# Fitting a Minibinder to an N-Acetyltransferase Domain

This site on an N-acetyltransferase domain-containing protein poses a mixed chemical problem. Methionine-rich helices lie beside strands and loops bearing aromatic rings, exposed backbone and charges of both signs. A 65-residue minibinder must cover the oily surface without stranding the polar groups. Every structure and outcome here is computed, and none is measured.

Target sequence: MTTLFKAMEFQLKTERLDLSMWEESDSAWMRELIGERGVDMPTLDAVRSMLIEMRKKASENGISLLTIRRRDEGDFIGYCGLIIGRSTLEEPEIAYELFRSAHRKGYATEAASVVLDAAIATGRRRLWSTVGAWNVASFRVLEKIGFERHHSTWDERGEIVWNVRDL

Starting binder: MNDDPSDYAEYRKQLKELKKEYKEKYEKILKDGAEDNPEARKELKALWDEYIYVLYKYFELSANR

A model of the two together, with the target as the first chain:
Amino acid sequence: MTTLFKAMEFQLKTERLDLSMWEESDSAWMRELIGERGVDMPTLDAVRSMLIEMRKKASENGISLLTIRRRDEGDFIGYCGLIIGRSTLEEPEIAYELFRSAHRKGYATEAASVVLDAAIATGRRRLWSTVGAWNVASFRVLEKIGFERHHSTWDERGEIVWNVRDL
Amino acid sequence: MNDDPSDYAEYRKQLKELKKEYKEKYEKILKDGAEDNPEARKELKALWDEYIYVLYKYFELSANR
């Protein structure tokens, strides 16, 4: 096996969405998105520093999370992309998260579909996605883009389902 | 990243500990008047960098929860 992968495309378009690399000015929107999780919010400075780290890892790894903006409205609604996550650089995870106001409009499926195509273009043969068992909406997105449940691991908060898709 | 596949709980714990350590170190530096001390600044930056790394890993592991 050739172990070198092409870098994923970091600028993607769909029918309604533009996906692109994070910029420093996205720090406030990322912080607001984290705030919807209902946990401790990092400071704006910490989020800015985290985005800098994310861009560095994107350059090193050739994969990244990308911002999602609606093309007509021009607004940030969340992110989707590839991460190492709980897996590996060879078989990375697809991940996405949208503001609640953007849920149930097909945006996550639309974004994940184009990221899946970008992953295929890198030469990878398999993707994962790890999802807490309680996150029903995420499983529906994964099913629509051809992922299947593979196995579970557990952490202090409960069951983590590993979903897999061969490419 | 830790080598343990179930790192979510460990990163969450580390995140809390590093945030506390950074705050305490920062406050001690201010109390001691050591804002311009190169060794104190280096130690504070090291804590910040470690905190940011852990924050990044925690963010990734919690994205699908």
């Amino acid at each position: 096996m050739t172990t070198l992968f092409k870098a994923m495309e970091f600028q993607l378009k769909t029918e309604r969405l533009d996906l692109s690399m994070w910029e420093e000015s996205d720090s406030a929107w990322m912080r607001e998105l984290i705030g919807e999780r209902g946990v401790d919010m990092p400071t704006l400075d910490a989020v800015r520093s985290m985005l800098i780290e994310m861009r560095k890892k994107a350059s090193e790894n050739g994969i990244s999370l990308l911002t999602i903006r609606r093309r007509d409205e021009g607004d940030f609604i969340g992110y989707c992309g590839l991460i190492i996550g709980r897996s590996t650089l060879e078989e990375p995870e697809i991940a996405y998260e949208l503001f609640r106001s953007a849920h149930r409009k097909g945006y996550a499926t639309e974004a994940a579909s184009v990221v899946l195509d970008a992953a295929i273009a890198t030469g990878r043969r398999r993707l994962w996605s790890t999802v807490g068992a309680w996150n029903v909406a995420s499983f529906r997105v994964l099913e629509k883009i051809g992922f299947e449940r593979h196995h579970s691991t557990w952490d202090e908060r409960g069951e983590i389902v590993w979903n897999v898709r061969d490419l | 990243m830790n080598d343990d596949p179930s790192d979510y709980a460990e990163y969450r714990k580390q995140l809390k500990e590093l945030k506390k350590e950074y705050k305490e170190k920062y406050e001690k530096i201010l109390k001691d008047g050591a804002e311009d001390n190169p060794e104190a600044r280096k130690e504070l930056k090291a804590l910040w960098d470690e905190y940011i790394y852990v924050l990044y890993k925690y963010f990734e592991l919690s994205a699908n929860r």

The binder presents mainly its second helix and C-terminal tail. Each step makes swaps in the template, the best binder so far, which stays unchanged unless they improve it.

## 1. Y51D, F59L and R65L

On the binder's second helix, Tyr51 grazes the target's Pro42 and Ala46, while Phe59 fills a pocket including the target's Met30, Ile34, Met50 and Tyr79. The binder's terminal Arg65 lies near like charges, the target's Arg86 and Arg157.

When these swaps are introduced, the predicted complex is far weaker. No reliable pose emerges. Lost pocket filling may outweigh any relief from repulsion.

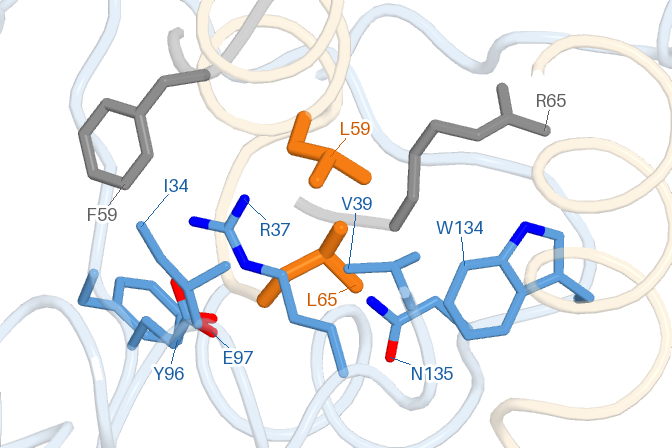
F59L and R65L with target residues including Ile34, Arg37 and Trp134, showing old side chains in gray, new ones in orange and the target in blue. Throughout, dashed lines are the polar contacts of just the one model drawn; only those that persist from model to model count as bonds in the text.

## 2. I52M, Y56H and R65Q

The binder's Ile52 rests on the target's Ala46 and Ser49, and its Tyr56 on the target's Met50, Glu53, Met54 and Lys57. Arg65 again gives up its charge.

Following these swaps, the complex shows severely impaired predicted binding. Its arrangement is uncertain, though polar histidine may suit the methionines poorly.

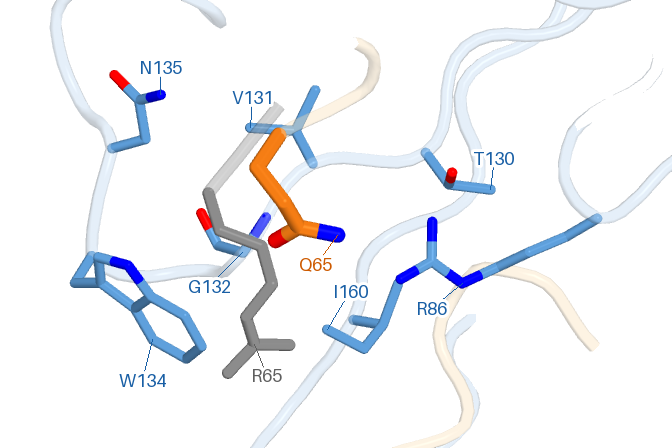
R65Q, laid onto the earlier pose, with the target's Arg86, Gly132 and Trp134.

## 3. E60D, A63R and N64H

The binder's Glu60 touches the target's Ile83 and hydrogen-bonds to its Gly85 backbone. In the tail, Ala63 meets the target's Tyr79, and Asn64 bonds to the target's Thr130 and Asn135.

This variant's predicted engagement fades sharply, leaving no dependable pose. Aspartate may fall short, and arginine may crowd a tight space.

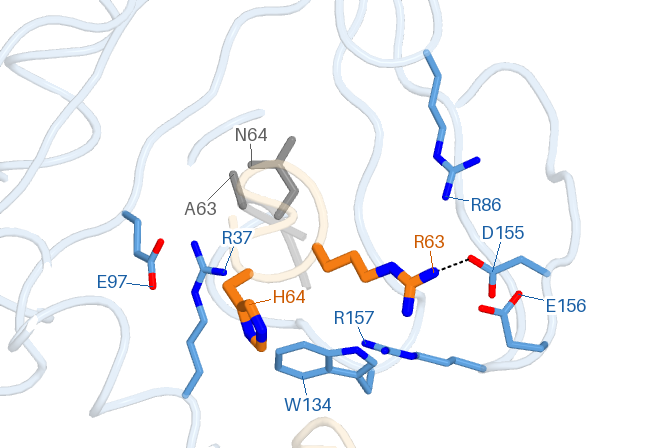
N64H and A63R with the target's Arg37, Arg86, Glu97 and Trp134.

## 4. L55F, Y56L and R65N

The binder's Leu55 lies on the target's Pro42, Ala46 and Met50. Tyr56 covers the neighboring methionine patch, and Arg65 still faces the target's arginines.

With these swaps, the modelled complex is tighter, and all three enter the template. Phe55 additionally reaches the target's Val47, while Leu56 retains both methionines. Asn65 bonds to the target's Gly132 backbone and to Trp134. Broader packing and removal of repulsion plausibly contribute, although their shares cannot be separated.

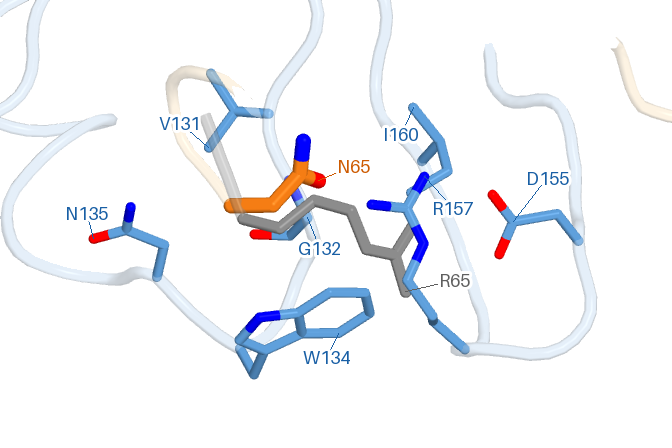
R65N with the target's Gly132, Trp134 and Arg157.

## 5. I52L, L56Q and A63L

The binder's Ile52 and Leu56 cover the target helix from Ala46 to Met54. Its Ala63 only brushes the target's Arg37, Tyr79, Ala95 and Thr130.

Following the swaps, predicted binding is greatly impaired, with no trustworthy pose. Placing glutamine's amide against methionines is one possible cost.

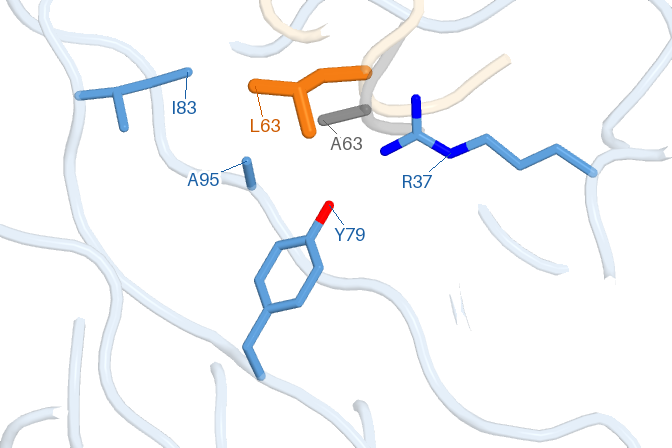
A63L with the target's Arg37, Tyr79, Ile83 and Ala95.

## 6. F55Y, K57I and N65F

The binder's Phe55 covers the patch around the target's Pro42, Lys57 has no stable partner, and Asn65 bonds to the target's Gly132 and Trp134.

The variant's engagement is predicted to fade. Tyr55 loses the target's Ala46 and Val47, and Phe65 trades hydrogen bonds for packing on the target's Gly132, Arg157 and Ile160. Both positions seem less well matched.

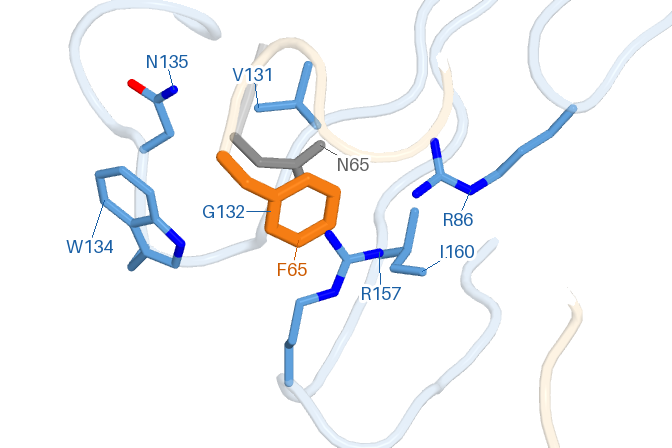
N65F with the target's Gly132, Trp134, Arg157 and Ile160.

## 7. A9G, L15A and A63I

On the binder's first helix, Ala9 grazes the target's Glu156, and Leu15 makes no lasting contact. Ala63 sits loosely near the target's strands.

When these swaps are introduced, the computed complex is tighter, and all three carry forward. Ile63 packs on the target's Tyr79 and Ala95, probably filling space that alanine leaves open, though it is not tested alone. The binder's Leu61 and Ser62 gain hydrogen bonds to the target's Arg157 and Arg37, respectively.

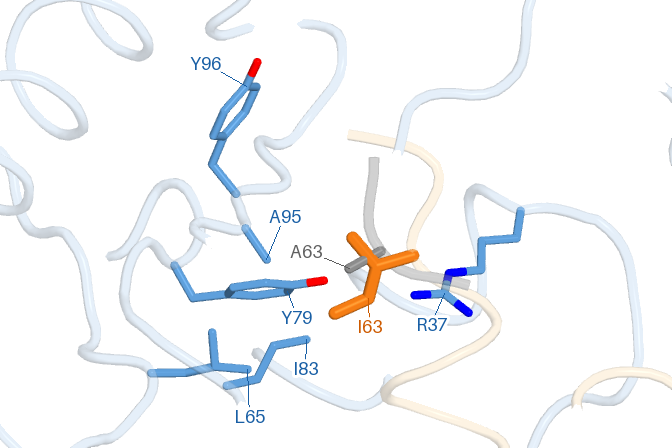
A63I with the target's Arg37, Tyr79 and Ala95.

## 8. N37D, Y53K and V54A

The binder's Asn37, in a loop, and Tyr53 and Val54, on the second helix, have no persistent target contacts.

Following these swaps, predicted binding is essentially unchanged, and the template stays. Lys53 only skims the target's Glu53, apparently too lightly for the opposite charges to matter.

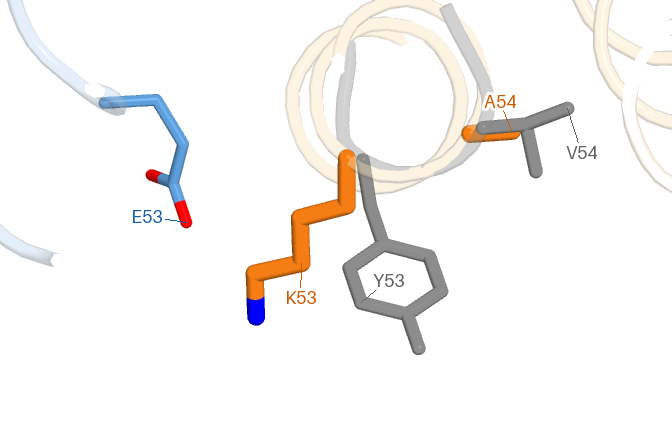
The binder's Y53K and V54A with the target's Glu53.

## 9. G9E, L56Y and N65Y

The binder's Gly9 grazes the target's Glu156, and Leu56 covers the methionine patch. In this template, Asn65 bonds to the target's Ile94 and Tyr96 backbones, Ser129 and Asn135.

The variant's modelled engagement fades. Tyr56 adds no partners, Glu9 meets a like charge in the target's Glu156, and Tyr65 abandons the bonds to lie against the target's Gly132, Arg157 and Ile160. Either of the latter two changes could be responsible.

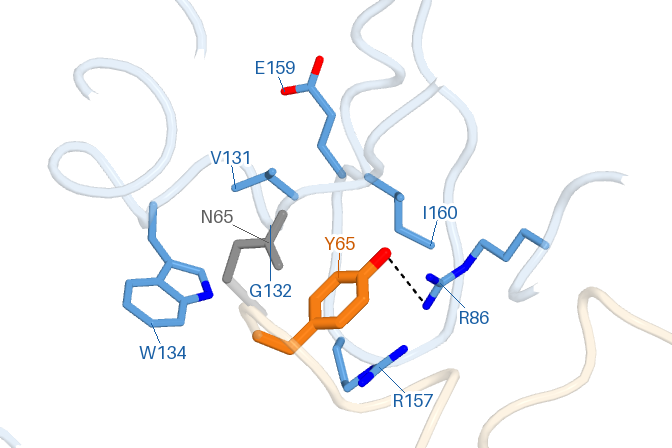
N65Y, with the old binder laid onto the new pose, beside the target's Gly132, Arg157 and Ile160.

## 10. M1W, S6A and F59Y

The binder's Met1 has no steady partner. Ser6 touches the target's Asp155 and bonds to its Glu156, while Phe59 occupies the pocket.

With these swaps, the predicted complex is weaker. Ala6 loses both contacts. Tyr59 keeps its packing and adds hydrogen bonds to the target's Arg37, Tyr79 and Glu97. These may not repay the cost of burying a hydroxyl or losing the serine.

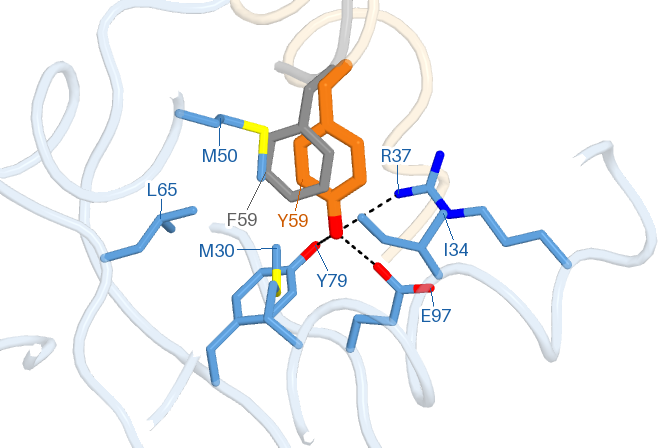
F59Y with the target's Met30, Arg37, Tyr79 and Glu97.

## 11. L47I, E60Q and N65F

The binder's Leu47 lacks a regular partner, Glu60 rests on the target's Ile83, and Asn65 bonds to the target's strands.

Following these swaps, computed binding is impaired. Gln60 retains its contact but has no charge. Phe65 leaves the strand bonds behind for a surface including the target's Arg86, Val131 and Ile160. A third setback with a terminal ring suggests that aromatics fit poorly here.

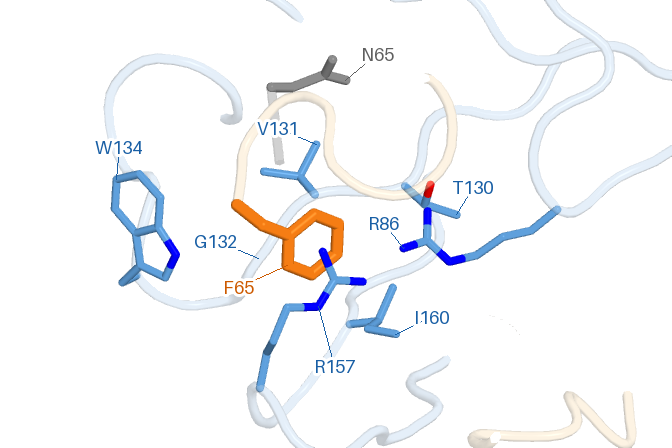
N65F, with the old binder laid onto the new pose, beside the target's Arg86, Val131 and Ile160.

## 12. F55M, L56F and E60S

The binder's Phe55 and Leu56 share the target's Met50, and Glu60 reaches the target's Ile83.

This variant's predicted engagement falls steeply. Met55 loses the target's Ala46, Phe56 keeps only the target's Met54, and Ser60 scarcely reaches anything. Packing thins at all three positions, suggesting that shape matters alongside hydrophobicity.

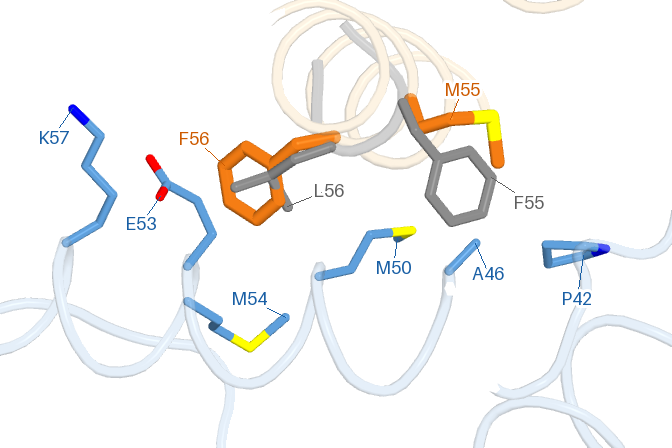
L56F and F55M with the target's Pro42, Ala46, Met50 and Met54.

## 13. E27A, L30I and N65Q

The binder's Glu27 and Leu30, on the first helix, make no sustained target contact. Asn65 holds its hydrogen-bond network.

When these swaps are introduced, the modelled complex is about as tight, and the template is retained. Gln65 keeps only its backbone bond to the target's Asn135. Asparagine's side-chain bonds therefore appear dispensable, at least when another neutral amide replaces it.

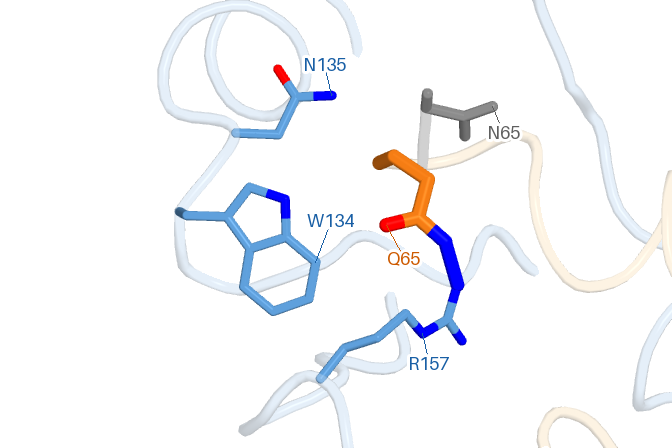
N65Q, with the old binder laid onto the new pose, beside the target's Trp134, Asn135 and Arg157.

## 14. I52V, F59L and S62V

The binder's Ile52 touches the target's Ala46 and Ser49, Phe59 fills the pocket, and Ser62 bonds to the target's Arg37 and Arg157.

Following these swaps, predicted binding is severely impaired. Val52 shifts from the target's Ala46 to Met50, and Val62 has no hydroxyl to offer. Leu59 touches only the target's Ile34, so an underfilled pocket is a likely cause.

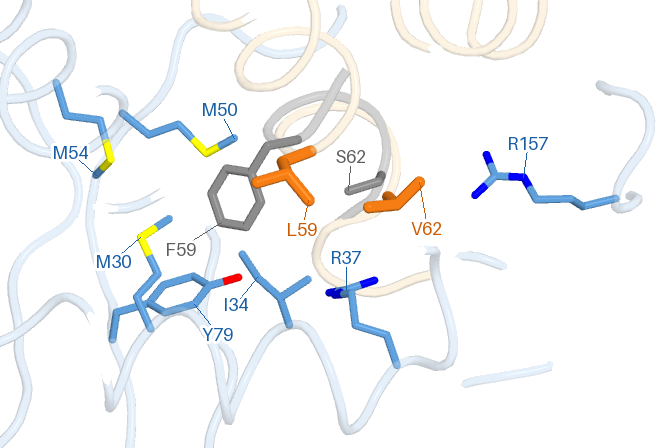
F59L and S62V with the target's Ile34, Arg37, Met50 and Arg157.

## 15. G9R, F59L and I63L

The binder's Gly9 lies near the target's Glu156, while Phe59 and Ile63 both pack on the target's Tyr79.

The variant's computed engagement fades sharply. Arg9 reaches the target's Glu156, and Leu63 keeps its predecessor's partners and adds the target's Glu97. Leu59, however, loses the target's Met30 and Tyr79. All three F59L variants fare much worse, which points to the missing ring without isolating it.

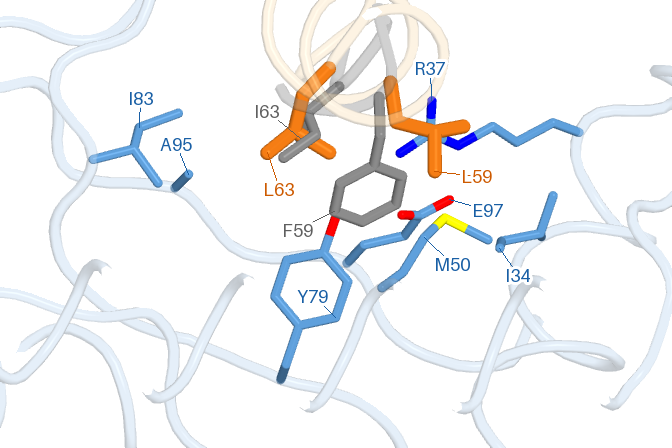
I63L and F59L with the target's Ile34, Met50, Tyr79 and Ala95.

## 16. S6T, E60D and L61E

The binder's Ser6 bonds to the target's Glu156, and Glu60 touches the target's Ile83. Leu61 lies on the target's Gly85 and Arg86 and makes a backbone bond to its Arg157.

With these swaps, the predicted complex is far weaker, and no credible pose forms. Shortening one side chain and charging its neighbor may undo the packing on this target loop.

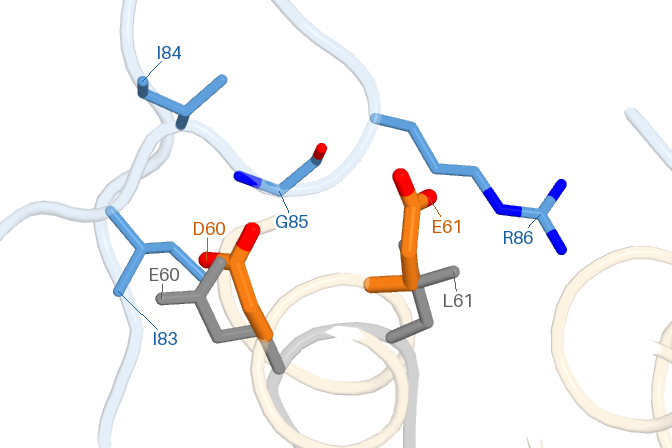
L61E and E60D, laid onto the earlier pose, with the target's Ile83, Gly85 and Arg86.

## 17. S6P, K57I and N65K

The binder's Ser6 holds the target's Asp155 and Glu156, Lys57 brushes the target's Gly85, and Asn65 bonds to the strands.

Following these swaps, modelled binding is greatly impaired. The pose shifts: Pro6 moves to the target's Arg86, Ile57 finds no partner, and Lys65 hardly reaches the target's Tyr96 and Asn135. Losing the serine bond and restoring a positive terminal side chain may both contribute.

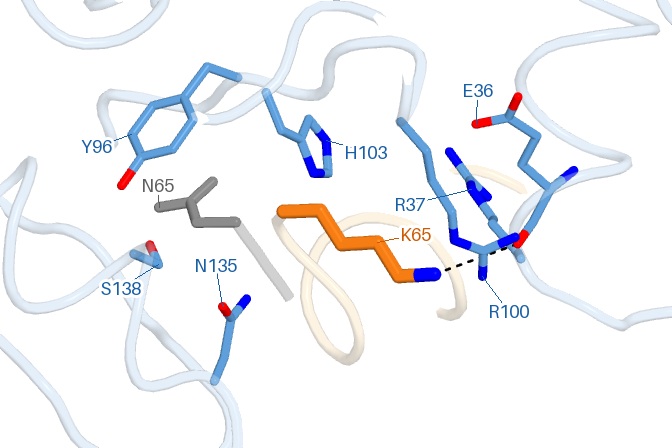
N65K with the target's Arg37, Tyr96 and Asn135.

## What the target wants

The best design is the template from step 7, carrying A9G, L15A, L55F, Y56L, A63I and R65N. Its predicted binding is far better than the starting binder's, and its interface is modelled with confidence.

Final binder: MNDDPSDYGEYRKQAKELKKEYKEKYEKILKDGAEDNPEARKELKALWDEYIYVFLKYFELSINN

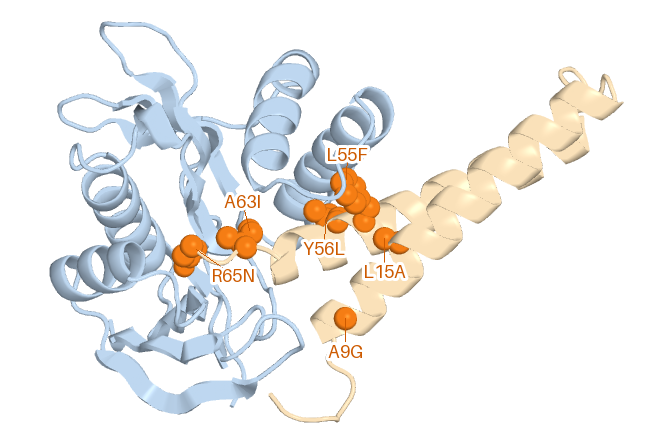
The final complex, with the target pale blue, the binder pale orange and side chains that differ from the start as orange spheres.

The predictions favor a hydrophobic face on the binder's second helix. Phe59 fills the pocket, Phe55 and Leu56 flank the target's Met50, and Trp48 and Ile52 cover the target's Ala46 and Ser49. Further along, they favor the reach of Glu60, nonpolar Leu61 against the target's Gly85 and Arg86, and branched Ile63 against its Tyr79 and Ala95.

Around this core, the favored binder side chains are mostly neutral and polar. Ser6 and Tyr8 meet the target's acidic loop, Ser62 and Asn64 bond to its arginines, and an amide ends the chain.

The predictions argue against leucine at binder position 59, shorter side chains at 60, polar or aromatic replacements for Leu56, and rings or positive charges at 65. Because every step combines swaps, each preference remains an inference.